The nanobody covered a mostly helical patch on its target, a methylated-DNA-[protein]-cysteine S-methyltransferase DNA binding domain-containing protein from Actinomycetota. CDR2 lay along the acidic N-terminal helix, while CDR3 reached across to a more hydrophobic spot on a neighbouring helix. All the structures and outcomes here were predicted by computer, not measured at the bench.

Target sequence: MDDAYLEAVLDLVATIPPGRAMTYGTVAEVVAERFVAAGEPARGGPRQVGHVMARAGGDVPWWRVVNASGAPPARHLQRALAELRAEATPLVADGTRVALRRAIWFPDEPG

Starting nanobody: DVQLVESGGGLVQPGGSLRLSCAASGRTSSISAMGWFRQAPGKEREFIGAIRKYSGSTYYAVSEKGRFTISRDNSKNTLYLQMNSLRPEDTAVYYCAAFAGFTLSFTESTVAYWGQGTLVTVSS

The two are predicted to dock like this:
């Protein structure tokens, strides 16, 4: 995992608005598109996004990145849910996951 | 918008040291990297170095590697340039620069925001 990929993931995550969320997969897709738009090969995937978030996600709103089911990282589940609730992020009825149909966010990129 | 304010410039003797600061304010969440440029009288503005926001990876112009150290305090949105073993040819206006969004290269043309500059004079 190189520094350019790490920076691209964290830059994107930092822009997710409060009350909204992305999945590891949609983050990976946007980052790959940004590399291609800059003339580079597409690279990365949801697993690589997960590695970046685990390694260096502490300075970004990491609770706004969830899996395809809307579940926050299990290691920090209660802390993530507290942050999501504080931002009024739509959750499913049992409160355990983000309600992705209402919360999913995609940046206006490339602009 | 983002405002960048440099401080710490002044007169210093050859062989001396100086630390410049650059305070960033405004919509700083869009900043992906920060760096320093300088412009000596009659010359083009030249890149000194930059630091990426999240990895903290530093990039330096080849000519200045070893004497200058770039660092950043993310909690204060402040960029630093530590300059050691200063020489008269280091006399210049030093500019803070911010790079926004997805940035692969650090050049004058990729800078999103500039500071006003702070003068460093190295003379006996």
């Amino acid at each position: 995992m190189d520094d350019a990929y790490l920076e691209a993931v964290l830059d994107l995550v930092a822009t997710i608005p409060p009350g909204r969320a992305m999945t590891y997969g949609t983050v990976a897709e946007v980052v790959a598109e940004r590399f291609v738009a800059a003339g580079e090969p597409a690279r990365g995937g949801p697993r690589q996004v997960g590695h970046v978030m685990a390694r260096a996600g502490g300075d970004v709103p990491w609770w706004r990145v969830v899996n395809a089911s809307g579940a926050p990282p299990a290691r920090h589940l209660q802390r993530a849910l507290a942050e999501l609730r504080a931002e009024a992020t739509p959750l499913v009825a049992d409160g355990t996951r983000v309600a992705l149909r209402r919360a999913i966010w995609f940046p206006d990129e490339p602009g | 918008d983002v405002q960048l304010v440099e401080s710490g410039g002044g007169l210093v003797q050859p062989g001396g040291s100086l630390r410049l600061s650059c305070a960033a304010s405004g919509r700083t969440s869009s900043i992906s990297a920060m760096g320093w440029f300088r412009q000596a009288p009659g010359k083009e503005r030249e890149f000194i170095g930059a630091i990426r926001k999240y990895s903290g990876s530093t990039y330096y112009a080849v000519s200045e590697k070893g004497r200058f150290t770039i660092s950043r305090d993310n909690s204060k949105n402040t960029l630093y340039l530590q300059m050691n073993s200063l020489r008269p040819e280091d006399t210049a206006v030093y500019y803070c620069a911010a790079f926004a969004g997805f940035t692969l290269s650090f050049t004058e043309s990729t800078v999103a925001y500039w500071g006003q500059g702070t003068l460093v004079t190295v003379s006996s």

Each variant was made from the baseline, meaning the best design up to that point, and every mutation was in the binder.

The first mutation, p.Arg52Lys, replaced a CDR2 arginine that rested against target Glu7. It ranked far worse than the starting design. No reliable pose emerged, so there were no contacts to interpret, but keeping the positive charge was evidently not enough.

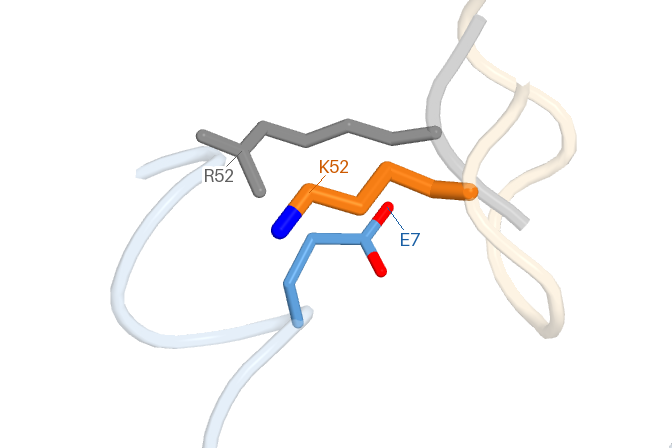
The p.Arg52Lys mutation beside target Glu7, with the old side chain in gray, the new one in orange and the target in blue. Throughout, dashed lines are the polar contacts of just the one model drawn; the discussion ignores those that don't recur across predictions.

In CDR1, p.Ser32Lys changed a serine that only grazed target Glu7 and Asp11. This variant ranked worse and could not be placed with confidence. Lysine looks complementary to those acids, but it may have been too long for the space.

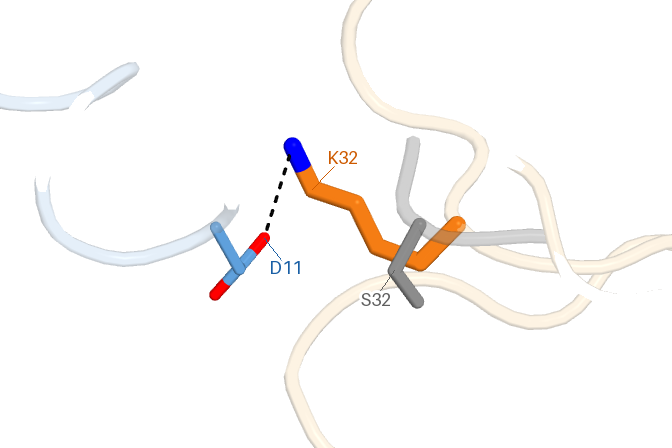
The p.Ser32Lys mutation near target Asp11.

With p.Arg52Tyr, an aromatic ring replaced the arginine lying against target Glu7. The variant ranked better and became the baseline. Tyr52 kept the Glu7 contact, and binder Lys53 gained a backbone hydrogen bond to the same glutamate. A rigid, neutral ring may have seated the loop better than a flexible cation did.

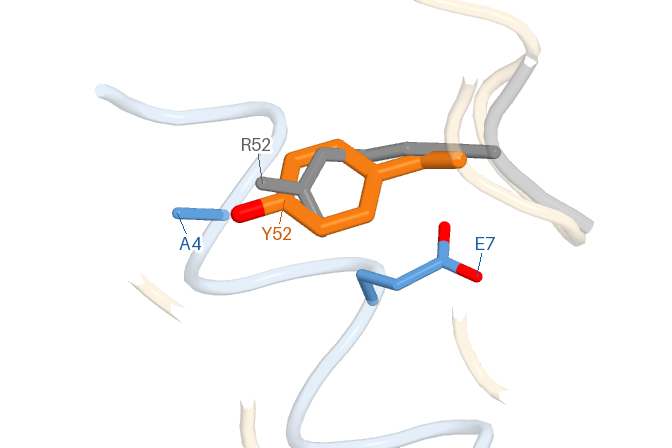
The p.Arg52Tyr site with target Ala4 and Glu7.

Binder Tyr54, also in CDR2, made a backbone hydrogen bond to target Glu7 and touched Glu7, Leu10, Asp11 and Val60. Shortening it with p.Tyr54Ser gave a variant that ranked far worse. Serine kept the backbone bond and added a hydrogen bond to Asp11, but no longer reached Val60, and binder Lys53 lost its bond to Glu7. The new polar contact apparently could not replace the ring's broad packing.

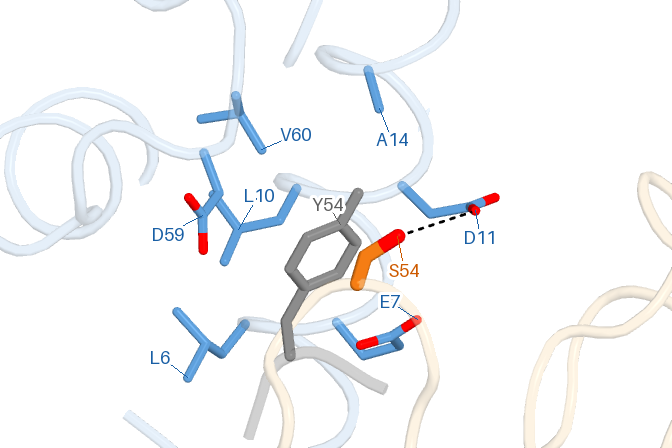
The p.Tyr54Ser mutation among target Glu7, Leu10, Asp11 and Val60.

In CDR3, p.Phe102Tyr added a hydroxyl to a ring that sat against target Ala8, Arg34, Phe35 and Ala38. The result ranked worse. Tyr102 held on to Ala8 and Arg34 but lost Phe35 and Ala38, suggesting that this largely nonpolar spot accommodated the hydroxyl poorly.

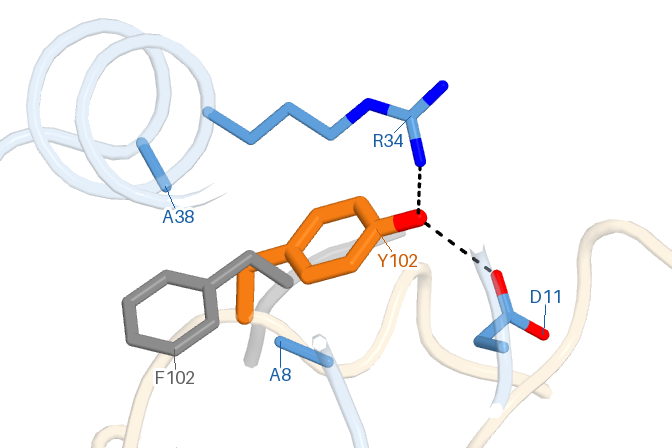
The p.Phe102Tyr mutation with target Ala8, Asp11, Arg34 and Ala38, the old binder overlaid on the new pose.

Next, p.Tyr54Phe removed the hydroxyl from the ring touching target Glu7, Leu10, Asp11 and Val60. It ranked about the same, and the baseline kept tyrosine. Phenylalanine preserved all those contacts and the backbone hydrogen bond, so the ring seemed to be the useful part.

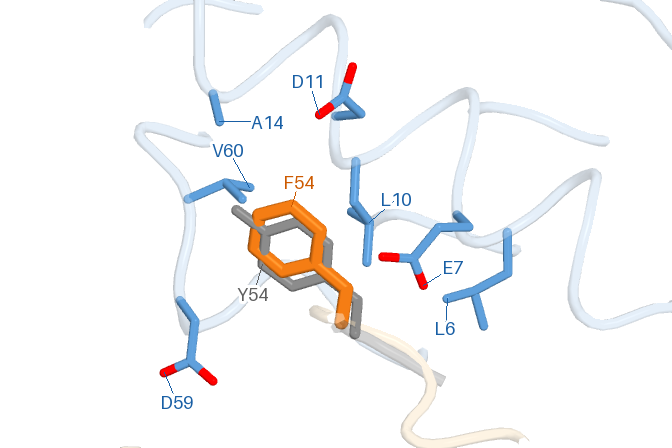
The p.Tyr54Phe site facing target Glu7, Leu10, Asp11 and Val60.

The mutation p.Tyr54Asn put a small amide in place of that same ring, which spanned target Glu7 to Val60. This one ranked worse. Asn54 added a side-chain hydrogen bond to Glu7 and still met Leu10, but gave up Asp11 and Val60. As with serine, the lost surface probably outweighed the added bond.

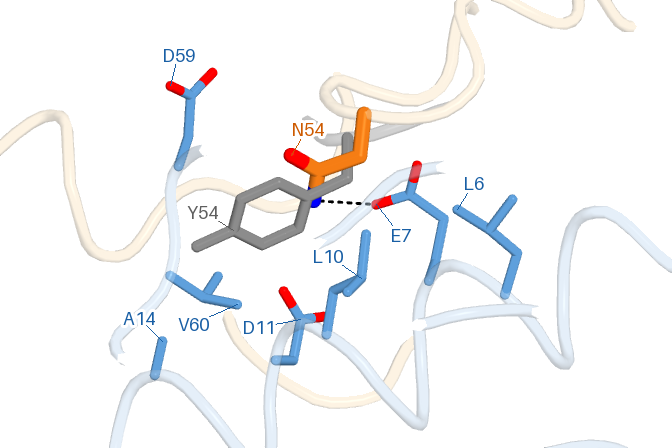
Target Glu7, Leu10, Asp11 and Val60 around p.Tyr54Asn.

Next door, p.Ser55Ala took the hydroxyl off a serine that touched target Asp3 and made a backbone hydrogen bond to Glu7. The variant ranked far better, so the baseline now carried Tyr52 and Ala55. Alanine kept the serine's contacts, and the changes appeared elsewhere. Binder Ser32 gained hydrogen bonds to target Glu7 and Asp11, and binder Tyr52 reached target Asp3, while binder Ser57 stopped leaning on it. Removing a hydroxyl that was costly to bury may have let the surrounding loops settle more favorably on the helix.

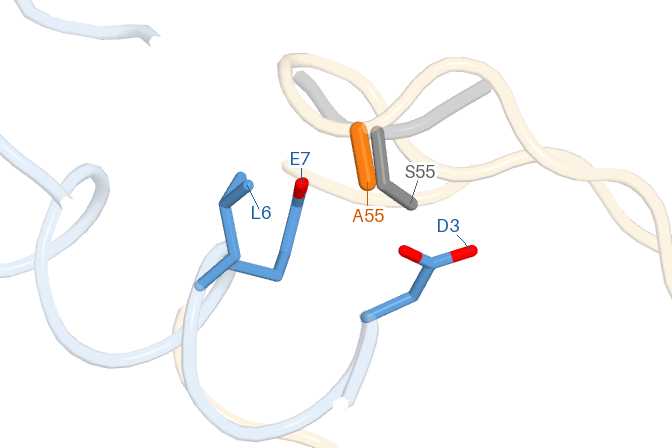
The p.Ser55Ala mutation beside target Asp3, Leu6 and Glu7.

In this baseline, binder Tyr52 lay across target Asp3, Ala4 and Glu7, and p.Tyr52His gave it a smaller ring. That ranked worse. Histidine touched only Glu7, binder Ser32 lost its bond to that residue, and CDR3 lost contact with target Arg34 and Ala38. The smaller, more polar ring probably covered too little of the helix.

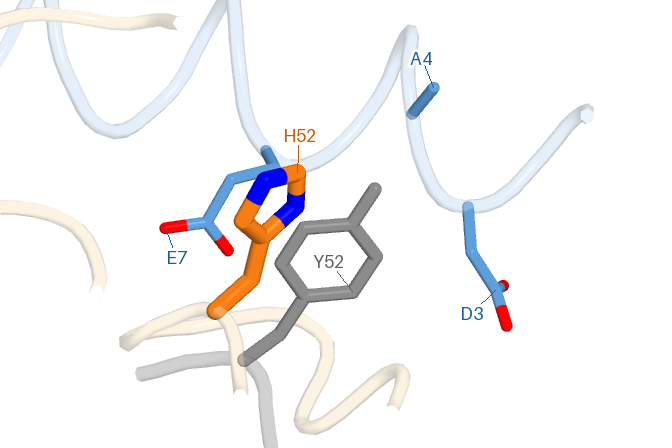
The p.Tyr52His site with target Asp3, Ala4 and Glu7.

With p.Tyr54Ile, a branched aliphatic side chain replaced the ring contacting target Glu7, Leu10, Asp11 and Val60. The design ranked far worse. Isoleucine kept all but Val60, yet the hydrogen bonds from binder Ser32 and Lys53 disappeared. Hydrophobicity alone seemed insufficient without the reach and flat shape of an aromatic ring.

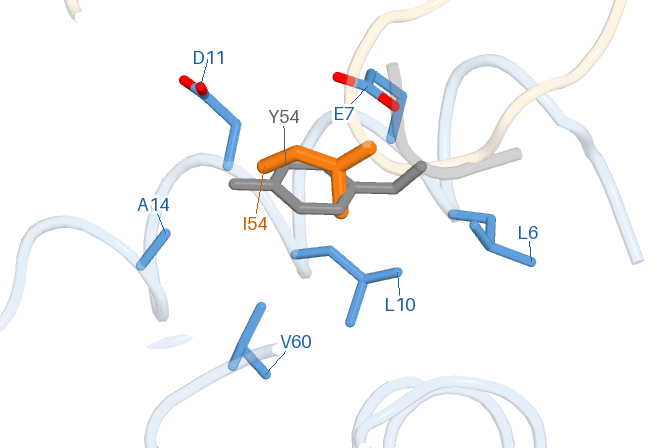
The p.Tyr54Ile mutation among target Glu7, Leu10, Asp11 and Val60.

The CDR3 mutation p.Leu104Met changed a leucine that nestled against target Phe35, Ala38 and Glu40. It ranked roughly level with the baseline and was not carried forward. Methionine kept Phe35 and Glu40 and traded Ala38 for Ala4, with some reshuffling of contacts elsewhere. A flexible hydrophobic residue of similar size apparently did much the same job.

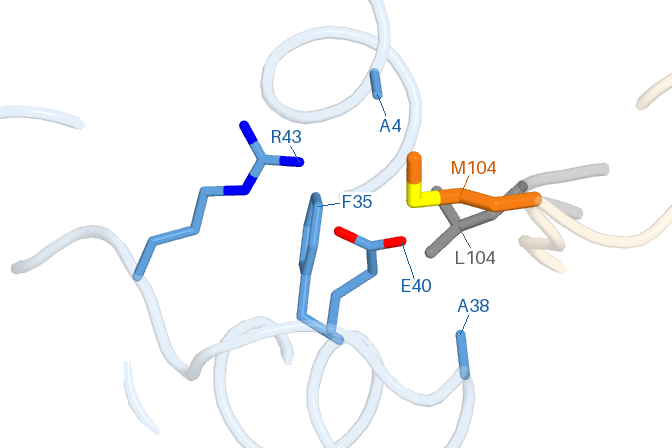
Target Ala4, Phe35, Ala38 and Glu40 around p.Leu104Met.

Then p.Tyr54Asn was made on the Ala55 baseline, where the tyrosine still met target Glu7, Leu10, Asp11 and Val60. Here it ranked far worse. Asparagine again bonded to Glu7 while losing Asp11 and Val60, and the hydrogen bonds from binder Ser32 and Lys53 went too. The drop may have been steeper because this baseline had a larger network to lose.

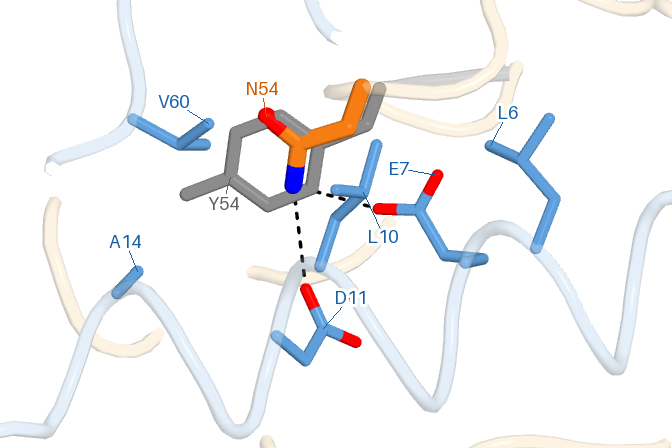
The p.Tyr54Asn site with target Glu7, Leu10, Asp11 and Val60.

The reversion p.Tyr52Arg restored the original residue where tyrosine covered target Asp3, Ala4 and Glu7. It ranked far worse than the baseline. Arginine touched only Glu7, binder Ser32 lost its hydrogen bonds, and binder Phe102 lost a backbone bond to target Asp11. Even on this acidic helix, shape appeared to count for more than opposite charge.

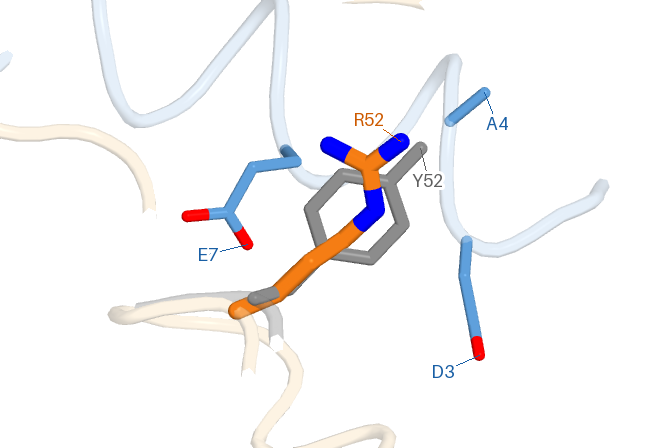
The p.Tyr52Arg mutation beside target Asp3, Ala4 and Glu7.

Binder Gly101 in CDR3 made only glancing contact with target Asp11, and p.Gly101Asn gave it a side chain. The variant ranked worse. Asn101 made fuller contact with Asp11, so the contacts did not explain the result. Possibly the loop needed glycine's backbone freedom.

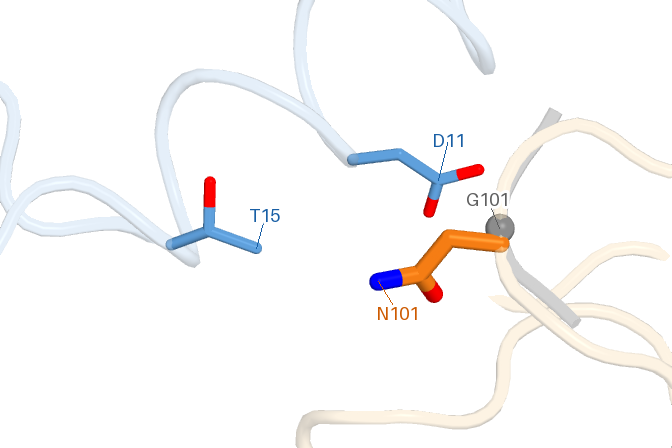
The p.Gly101Asn site near target Asp11 and Thr15.

The mutation p.Phe102Arg put a charge where phenylalanine touched target Ala8, Arg34 and Phe35 and made a backbone hydrogen bond to Asp11. This ranked worse. Of those partners only Arg34 remained, now close to another positive charge. Repulsion and lost hydrophobic packing probably both contributed.

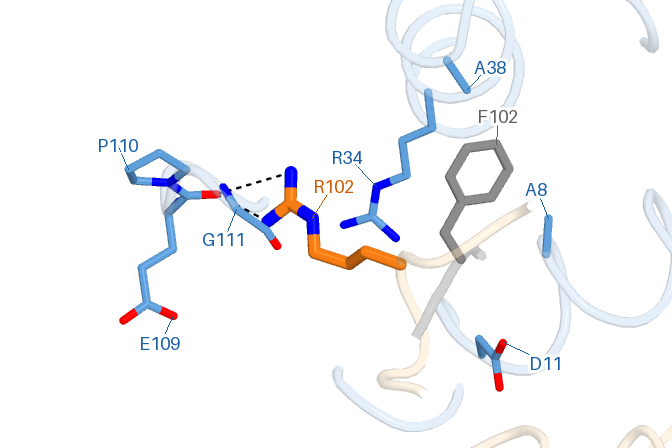
Target Ala8, Asp11, Arg34 and Ala38 around p.Phe102Arg.

On the Ala55 baseline, p.Phe102Tyr altered the same residue, with its ring against target Ala8, Arg34 and Phe35. The resulting design ranked far worse. Tyrosine formed a hydrogen bond to Arg34 and touched Ala8 and Asp11, but lost Phe35 and the backbone bond to Asp11. Every replacement tried here lost Phe35, which suggested that this aromatic pairing mattered.

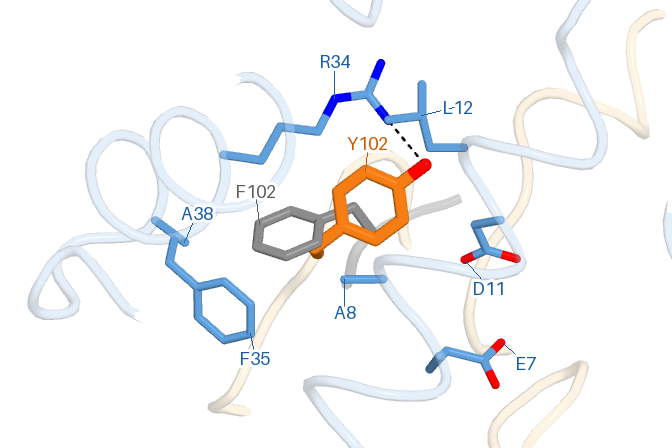
The p.Phe102Tyr mutation among target Ala8, Asp11, Arg34 and Phe35.

With p.Ala55Arg, a long cation replaced the alanine that touched target Asp3 and made a backbone bond to Glu7. It ranked far worse, and the pose shifted. The new arginine reached target Leu6 and Ala56 but came close to the target's own Arg55, while binder Ser32 lost its hydrogen bonds. Bulk and like charge were the likely problems.

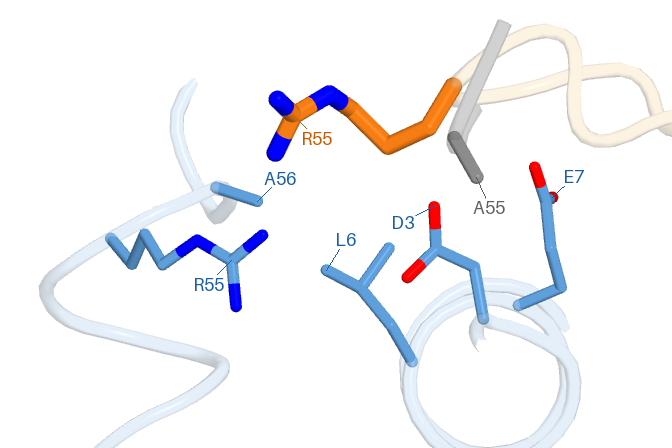
The p.Ala55Arg site with target Asp3, Leu6, Glu7, Arg55 and Ala56.

The mutation p.Leu104Trp enlarged the residue lying against target Phe35, Ala38 and Glu40. That variant ranked far worse. Tryptophan kept Phe35 and Ala38 and exchanged Glu40 for Ala4, while binder Phe102 lost its backbone bond to target Asp11 and binder Tyr52 left target Asp3. Since methionine had been tolerated, the bulky indole may have nudged CDR3 out of position.

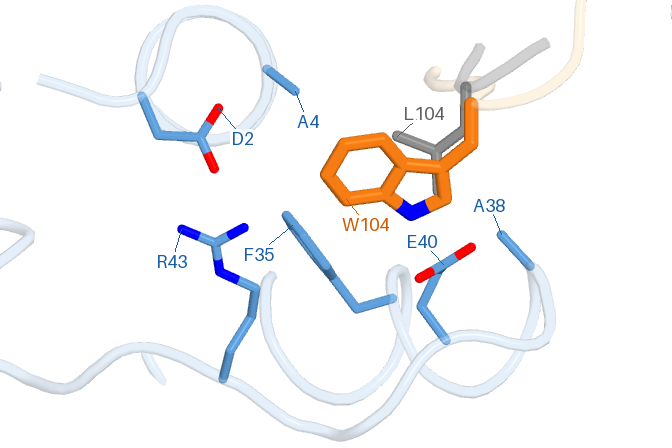
The p.Leu104Trp mutation beside target Ala4, Phe35, Ala38 and Glu40.

The best design overall combined p.Arg52Tyr and p.Ser55Ala. It ranked far better than the start, and its interface was predicted with moderate confidence.

Final nanobody: DVQLVESGGGLVQPGGSLRLSCAASGRTSSISAMGWFRQAPGKEREFIGAIYKYAGSTYYAVSEKGRFTISRDNSKNTLYLQMNSLRPEDTAVYYCAAFAGFTLSFTESTVAYWGQGTLVTVSS

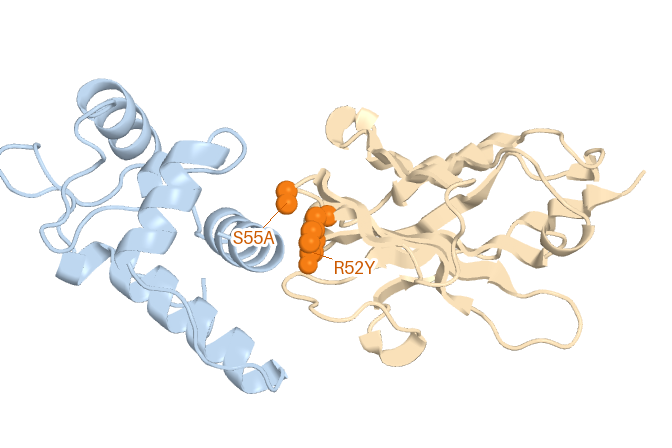
The whole final complex, with the target in pale blue, the binder in pale orange and binder Tyr52 and Ala55 as orange spheres.

The predictions favored a binder that met target Glu7 and Asp11 with neutral hydrogen-bonding groups and close packing. Binder Ser32 bonded to both acids, backbone bonds tied binder residues 53 to 55 to Glu7 and binder Phe102 to Asp11, and binder Ser57 bonded to target Asp3. In CDR2, the preferred side chains were tyrosine at 52, tyrosine or phenylalanine at 54 to reach target Val60, and a small alanine at 55. In CDR3, they were glycine at 101, phenylalanine at 102 against target Phe35, and a medium-sized hydrophobic residue, leucine or methionine, at 104.

The predictions argued against introducing positive charge at binder positions 32, 52, 55 or 102, however acidic the target looked. They also disfavored giving up the ring at 54, adding a hydroxyl at 102, or filling 104 with tryptophan.